User: Which surface of the target, a DUF2188 domain-containing protein from Leptotrichiaceae, does this antibody Fv cover?

Target: MLDSIDINYVEKDKIIGYEFITSFLGCSPATACKYIKKANELAKNEGVELFIKGKTTLRYFYRVCGIATKVV

Starting Fv: VH: QVQLQQSGAEVKKPGSSVKVSCKASGGTFSSFYISWVRQAPGQGLEWMGGILVRFGRLNYAQKFQGRVTITADESTSTAYMELSSLRSEDTAVYYCAQADLLIFGLLYWGKGTLVTVSS VL: SYVLTQPPSASGTPGQRVAISCSGSNSNLAGLNVHWYQQLPGAAPKLLIYSNNRRASGVPDRFSGSNSGTSASLAISRLQSEDEADYYCAANEKYKPHLVFGGGTKVTVL

Co-folded model of the target and the binder:
Amino acid sequence: MLDSIDINYVEKDKIIGYEFITSFLGCSPATACKYIKKANELAKNEGVELFIKGKTTLRYFYRVCGIATKVV
Amino acid sequence: QVQLQQSGAEVKKPGSSVKVSCKASGGTFSSFYISWVRQAPGQGLEWMGGILVRFGRLNYAQKFQGRVTITADESTSTAYMELSSLRSEDTAVYYCAQADLLIFGLLYWGKGTLVTVSS
Amino acid sequence: SYVLTQPPSASGTPGQRVAISCSGSNSNLAGLNVHWYQQLPGAAPKLLIYSNNRRASGVPDRFSGSNSGTSASLAISRLQSEDEADYYCAANEKYKPHLVFGGGTKVTVL
């Protein structure tokens, strides 16, 4: 149970690219692009289409990374 | 619910090192970002650094770069902070806290570990 | 090197409103998420306000936050004796885990 924040609060989703991911994870651009591809596959499987080449959303990125968040 | 249990108080001599532990229960430890924050007696809060456990991604505050080492052991769900070359001004309560990486707020805090550095 | 500045103290009588300012280096808080933590005597800090103006779960509605882009503020309306605590603002660059804390404000209920 999230005692500190409202679990129904949703911040606007952020569009991110490989530069964000390389800085965030300390990884190569090639690895960052793999994460973008995985995140966009997850989005597609959920019926969400992203039309900006080489980009994904922060939330889908966190989901493919298995990073815990309490904000949905 | 996430709970963070920290190791007990320590008394250290100048020039030595201290390693404080932070054991997590609840949730999936590998998915956590664990931050370390200290507070000298009568003083404010000071962020020291943190670790994104799954990736071993480390972030250190510039002030502590070179003296602080943050690690995590997934097999025991425990994060560690080690501060070297201790001085009397390192006397403080050291907290671990779990951050949410969408808001970057520190949601769950340990109770703190008092480290006293005296000769 | 980014610094957050708070007044060292603030006070009020029960029932009044107290506001605590938080200003960033070069009066710039635009694009930052400002958080507020309450630290009761002898306790660990507790998240009070997140993302500039969102109350954490269980926080009374007499606590409110704002960020104008040049300054942030925590307001406590209907001040009560249990509000006597230290209050810290904190900020990070969006989506980066580096946190900066303000120096803290001791709120005294007279």

Model: It covers helical residues, including Phe20, Phe24, Leu58 and Tyr62, and loops around Ile5 and Ile67. H: and L: mark the binder's heavy and light chains, target residues have no prefix, and numbering is sequential along each chain. All structures and outcomes come from comparing predictions, not from measurement.

User: L:Ser51, in CDR-L2, grazes Tyr9. Does L:Ser51 to Trp improve binding?

Model: No, predicted binding is worse. The indole reaches Asn8 and Glu11, but H:Ile103 loses Ile5 and L:Tyr50 loses its hydrogen bond to Asp6. The bulk probably unsettles these contacts.

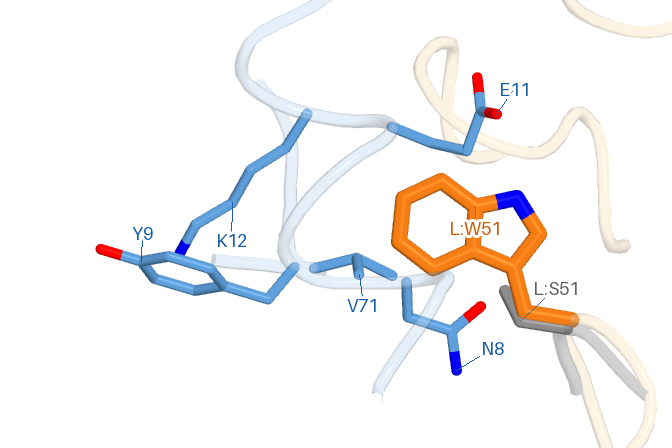
L:Ser51 to Trp near Asn8, Tyr9 and Glu11, with the old side chain gray, the new one orange and target residues blue. In every panel, a dashed line is a polar contact in that particular model; a bond that most other predictions lack is treated as absent in the text.

User: How does H:Asp100 to Gly compare with the reference, still the starting design? This CDR-H3 aspartate only brushes Ile5 and Lys70.

Model: Its predicted affinity falls short. The binder shifts, and both H:Leu101's hydrogen bond to Tyr62 and H:Leu102's packing there disappear. Glycine may leave the loop too flexible.

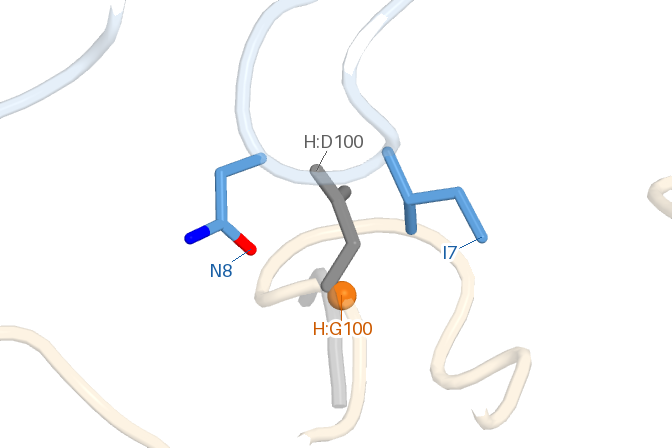
H:Asp100 to Gly beside Ile7 and Asn8.

User: H:Leu102 rests against Leu58, Tyr62 and Val71. Would H:Leu102 to Tyr bind better or worse?

Model: Better, by prediction, so this mutant becomes the reference. In a shifted pose, tyrosine keeps Leu58 and Tyr62, adds Lys12 and hydrogen-bonds to Thr69, while H:Phe104 meets Phe20. A larger ring with a polar tip seems to suit this partly hydrophobic, partly polar patch.

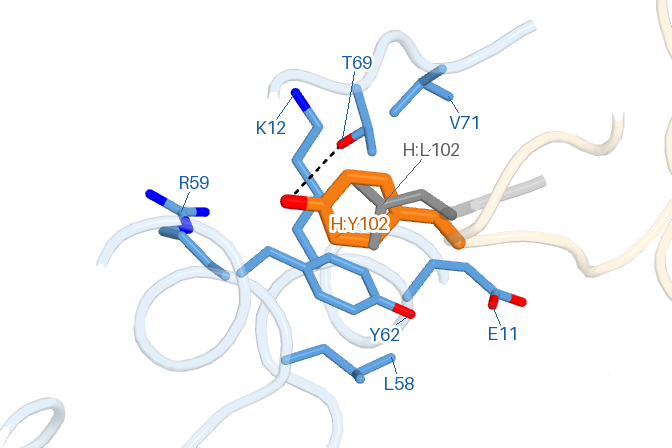
H:Leu102 to Tyr among Lys12, Leu58, Tyr62 and Thr69.

User: L:His98, in CDR-L3, has no lasting target contact. Does the L:His98 to Gly mutant bind more tightly?

Model: No, less tightly in the model. Glycine makes no contact either, yet H:Phe55 loses Ile67 and H:Phe104 loses Phe20. The effect is presumably indirect, perhaps through loop shape.

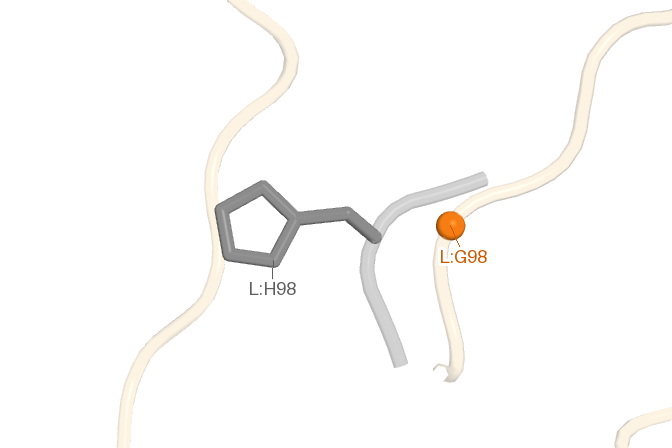
L:His98 to Gly, with no target residue close enough to show.

User: In CDR-H2, H:Arg57 hydrogen-bonds to the backbone of Ser23 and Phe24 and lies against Leu25 and Gly26. Does H:Arg57 to Trp compromise recognition?

Model: Yes, predicted recognition suffers severely. No reliable pose emerges, so the new contacts are unknown. A rigid indole probably cannot replace arginine's hydrogen bonds at this helix end.

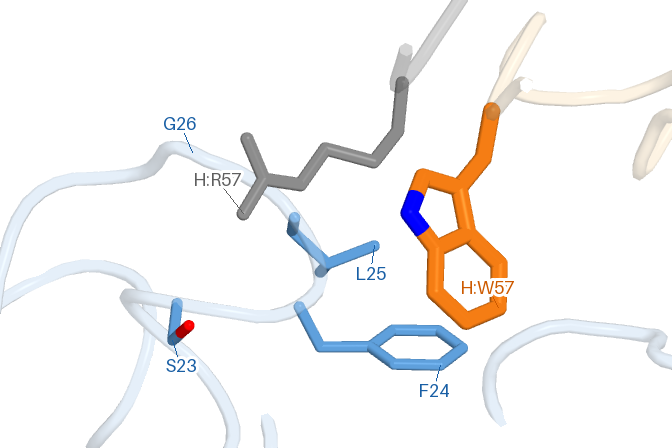
H:Arg57 to Trp by Ser23, Phe24, Leu25 and Gly26.

User: L:Arg54, in CDR-L2, makes no persistent contact in the current reference. Does binding get worse or better with L:Arg54 to Lys?

Model: Most likely neither, as the predictions are about level. Lysine also stays clear of the target and keeps the positive charge, which may explain the tolerance. The reference keeps arginine.

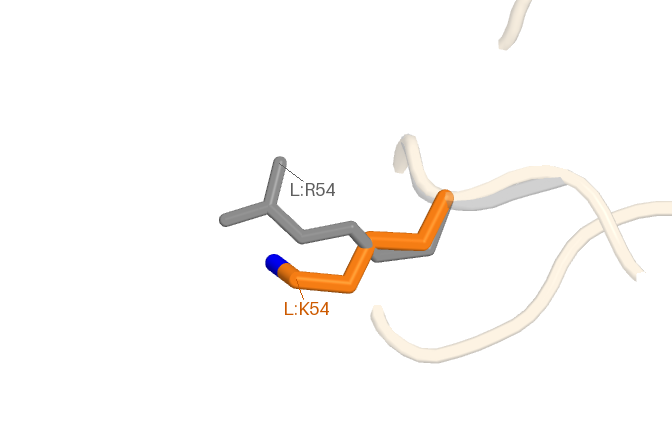
L:Arg54 to Lys, with no target residue in range.

User: H:Leu107, in CDR-H3, now has no stable hold on the target either. Does H:Leu107 to Tyr improve binding?

Model: No, it weakens computed binding. Tyrosine reaches Lys70, but the binder moves, parting H:Phe55 from Ile67 and H:Phe104 from Phe20. The contacts gained apparently do not repay those hydrophobic losses.

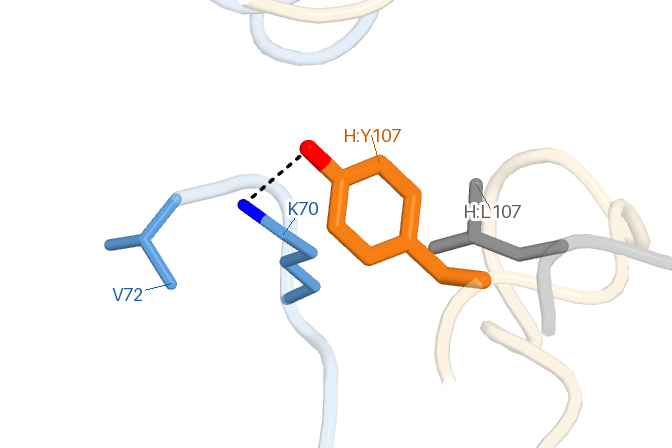
H:Leu107 to Tyr near Lys70 and Val72.

User: H:Tyr102 touches Lys12, Leu58 and Tyr62 and hydrogen-bonds to Thr69. How does H:Tyr102 to Asp compare with the reference?

Model: It falls short in predicted affinity. Aspartate still bonds to Thr69 but loses the ring's packing, which suggests that the hydrogen bond alone is not enough. A charge may also sit poorly beside Leu58.

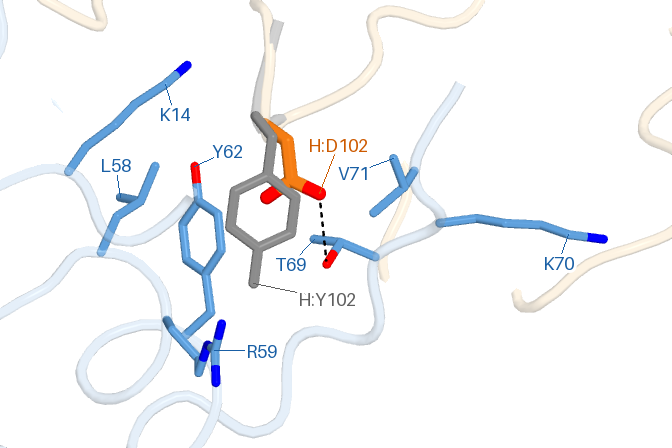
H:Tyr102 to Asp among Leu58, Tyr62 and Thr69.

User: L:Lys96, in CDR-L3, just skims Ser23. Would L:Lys96 to Ile bind better or worse?

Model: It is predicted to bind better, and it joins H:Tyr102 in the new reference. Isoleucine settles against Phe20, whose aromatic ring plausibly prefers a branched hydrocarbon to a charged neighbor. Elsewhere, L:Tyr50 and L:Ser57 gain hydrogen bonds to the backbone of Asp6 and Ser4, respectively.

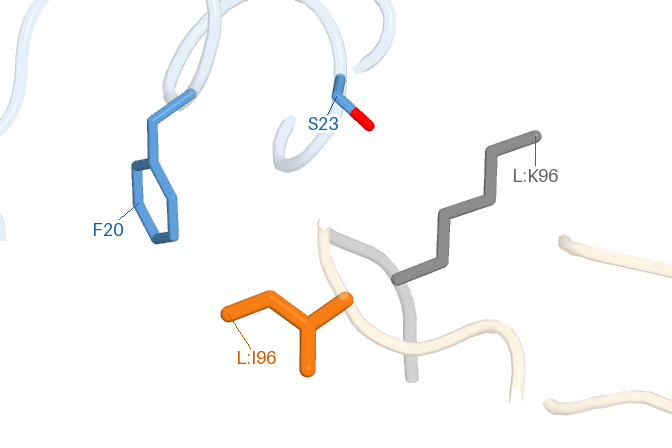
L:Lys96 to Ile beside Phe20 and Ser23.

User: H:Ser31, in CDR-H1, contacts Ile67 and Ala68 and hydrogen-bonds to the Ala68 backbone. Does H:Ser31 to Asn tighten binding?

Model: No, modelled binding is looser. Asparagine keeps Ile67 but gives up Ala68, including the hydrogen bond. Serine's short hydroxyl probably fits this close approach better than a longer amide.

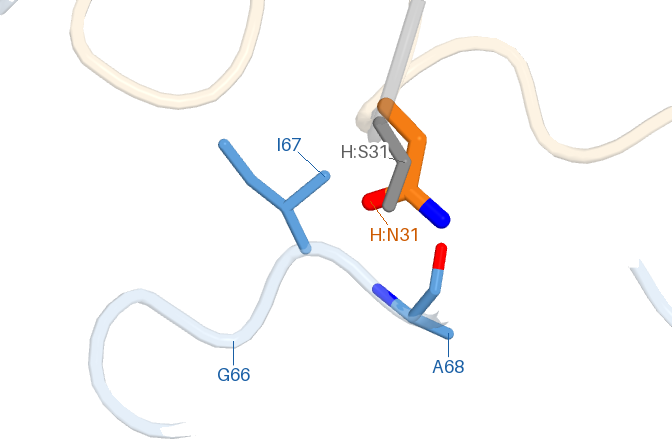
H:Ser31 to Asn against Gly66, Ile67 and Ala68.

User: H:Leu101 sits against Phe24 and Tyr62, and its backbone hydrogen-bonds to Tyr62. Does H:Leu101 to Phe compromise recognition?

Model: Yes, heavily, according to the prediction. Phenylalanine keeps those contacts and adds Ile67, while H:Tyr102 loses Val71 and H:Phe104 loses Phe20. The ring may crowd CDR-H3, though the contacts do not fully explain so large a drop.

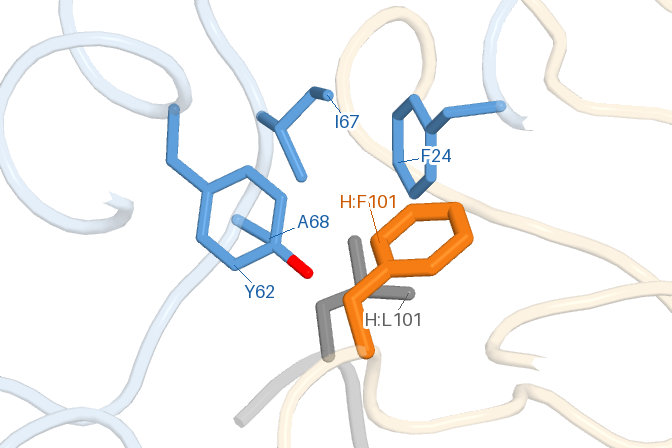
H:Leu101 to Phe among Phe24, Tyr62 and Ile67.

User: H:Ile103, in the same loop, leans on Ile5. Does binding get worse or better with H:Ile103 to Leu?

Model: Much worse, the prediction says. Leucine loses Ile5, the pose changes, and H:Tyr102 trades Val10, Lys12 and Arg59 for Lys14 and Phe20. Since the side chains are isomers, isoleucine's branching next to the backbone probably matters for fit or loop shape.

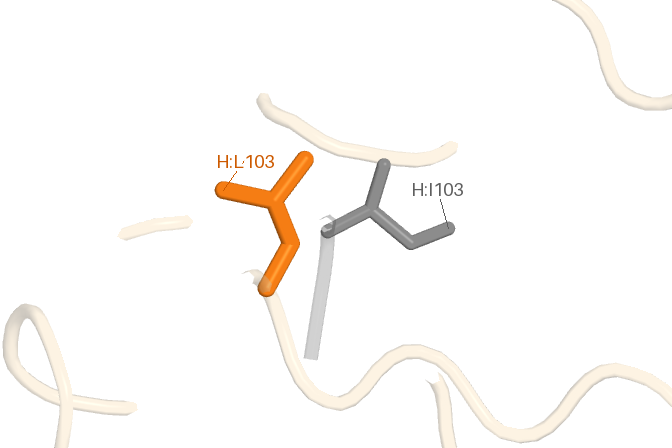
H:Ile103 to Leu, with no target residue near enough to draw.

User: Framework residue L:Tyr50 also contacts Ile5, and it hydrogen-bonds to the Asp6 backbone. Does L:Tyr50 to Arg improve binding?

Model: No, binding is expected to weaken. The binder shifts, and arginine only brushes Asp6, Ile7 and Asn8. A flexible, charged chain seems a poor substitute for a ring that both covers Ile5 and positions a hydroxyl.

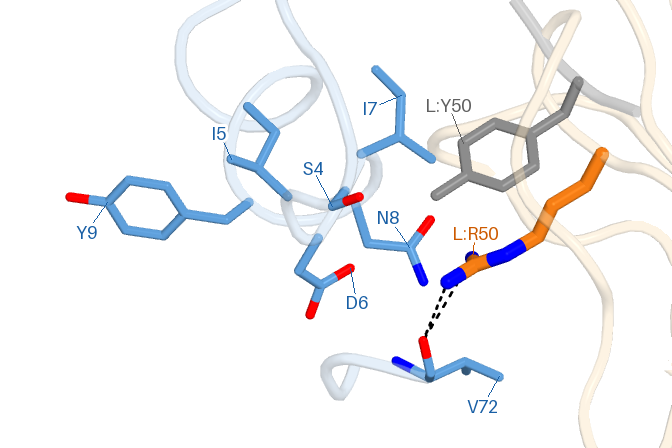
L:Tyr50 to Arg near Ile5, Asp6, Ile7 and Asn8.

User: H:Arg57 now bonds to the Ser23 backbone and touches Leu25 and Gly26. How does H:Arg57 to Leu compare with the reference?

Model: Its computed affinity falls far short. Leucine retains only Leu25, and its side chain cannot donate a hydrogen bond. Together with the tryptophan mutant, this suggests that the helix end favors a long, positively charged donor.

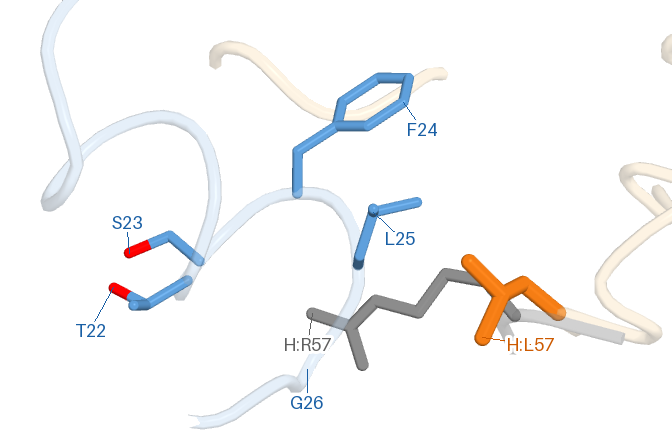
H:Arg57 to Leu by Ser23, Leu25 and Gly26.

User: H:Tyr102 now contacts Val10, Lys12, Leu58, Arg59, Tyr62, Thr69 and Val71. Would H:Tyr102 to Ser bind better or worse?

Model: Far worse, by prediction. Serine touches only Thr69. As with aspartate, a small polar side chain apparently leaves empty a space that leucine partly fills and tyrosine fills better.

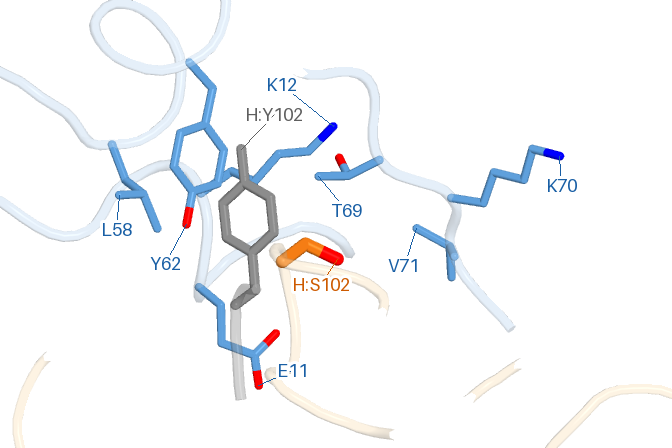
H:Tyr102 to Ser among Lys12, Leu58, Tyr62 and Thr69.

User: Which design comes out best overall?

Model: The one carrying two mutations, H:Leu102 to Tyr and L:Lys96 to Ile. It is predicted to bind far better than the start, with moderate confidence in the modelled interface.

Its sequence: VH: QVQLQQSGAEVKKPGSSVKVSCKASGGTFSSFYISWVRQAPGQGLEWMGGILVRFGRLNYAQKFQGRVTITADESTSTAYMELSSLRSEDTAVYYCAQADLYIFGLLYWGKGTLVTVSS VL: SYVLTQPPSASGTPGQRVAISCSGSNSNLAGLNVHWYQQLPGAAPKLLIYSNNRRASGVPDRFSGSNSGTSASLAISRLQSEDEADYYCAANEKYIPHLVFGGGTKVTVL

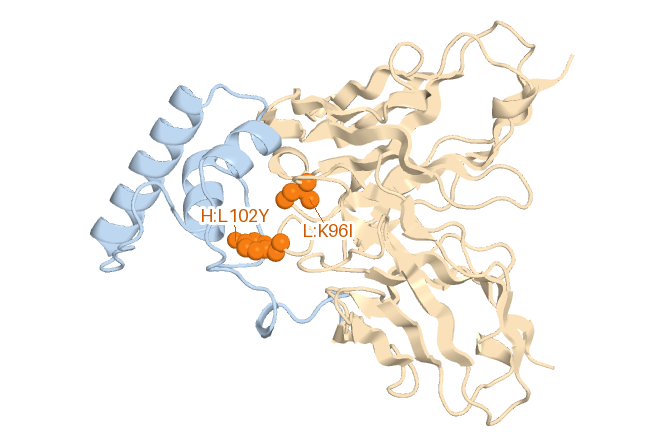
The whole final complex, with the target pale blue, the binder pale orange and the mutated side chains as orange spheres.

User: What does this target want from a binder?

Model: The predictions favor a closely fitted CDR-H3: leucine at H:101 against Phe24 and Tyr62, tyrosine's large ring at H:102 between Lys12, Leu58 and Tyr62, and isoleucine at H:103 on Ile5. Around it, they favor a hydrophobic side chain at L:96 for Phe20, and hydrogen bonds to the target's backbone from arginine at H:57, a small serine at H:31 and tyrosine at L:50. H:Phe55, H:Phe104 and L:Tyr95 add aromatic packing, though no mutant tests them.

The predictions argue against small polar residues at H:102, hydrophobic replacements for H:Arg57, glycine at H:100 or L:98, and bulky rings at L:51 or H:107. Even conservative changes at H:101 and H:103 carry a large predicted cost, so shape appears to count there as well as hydrophobicity.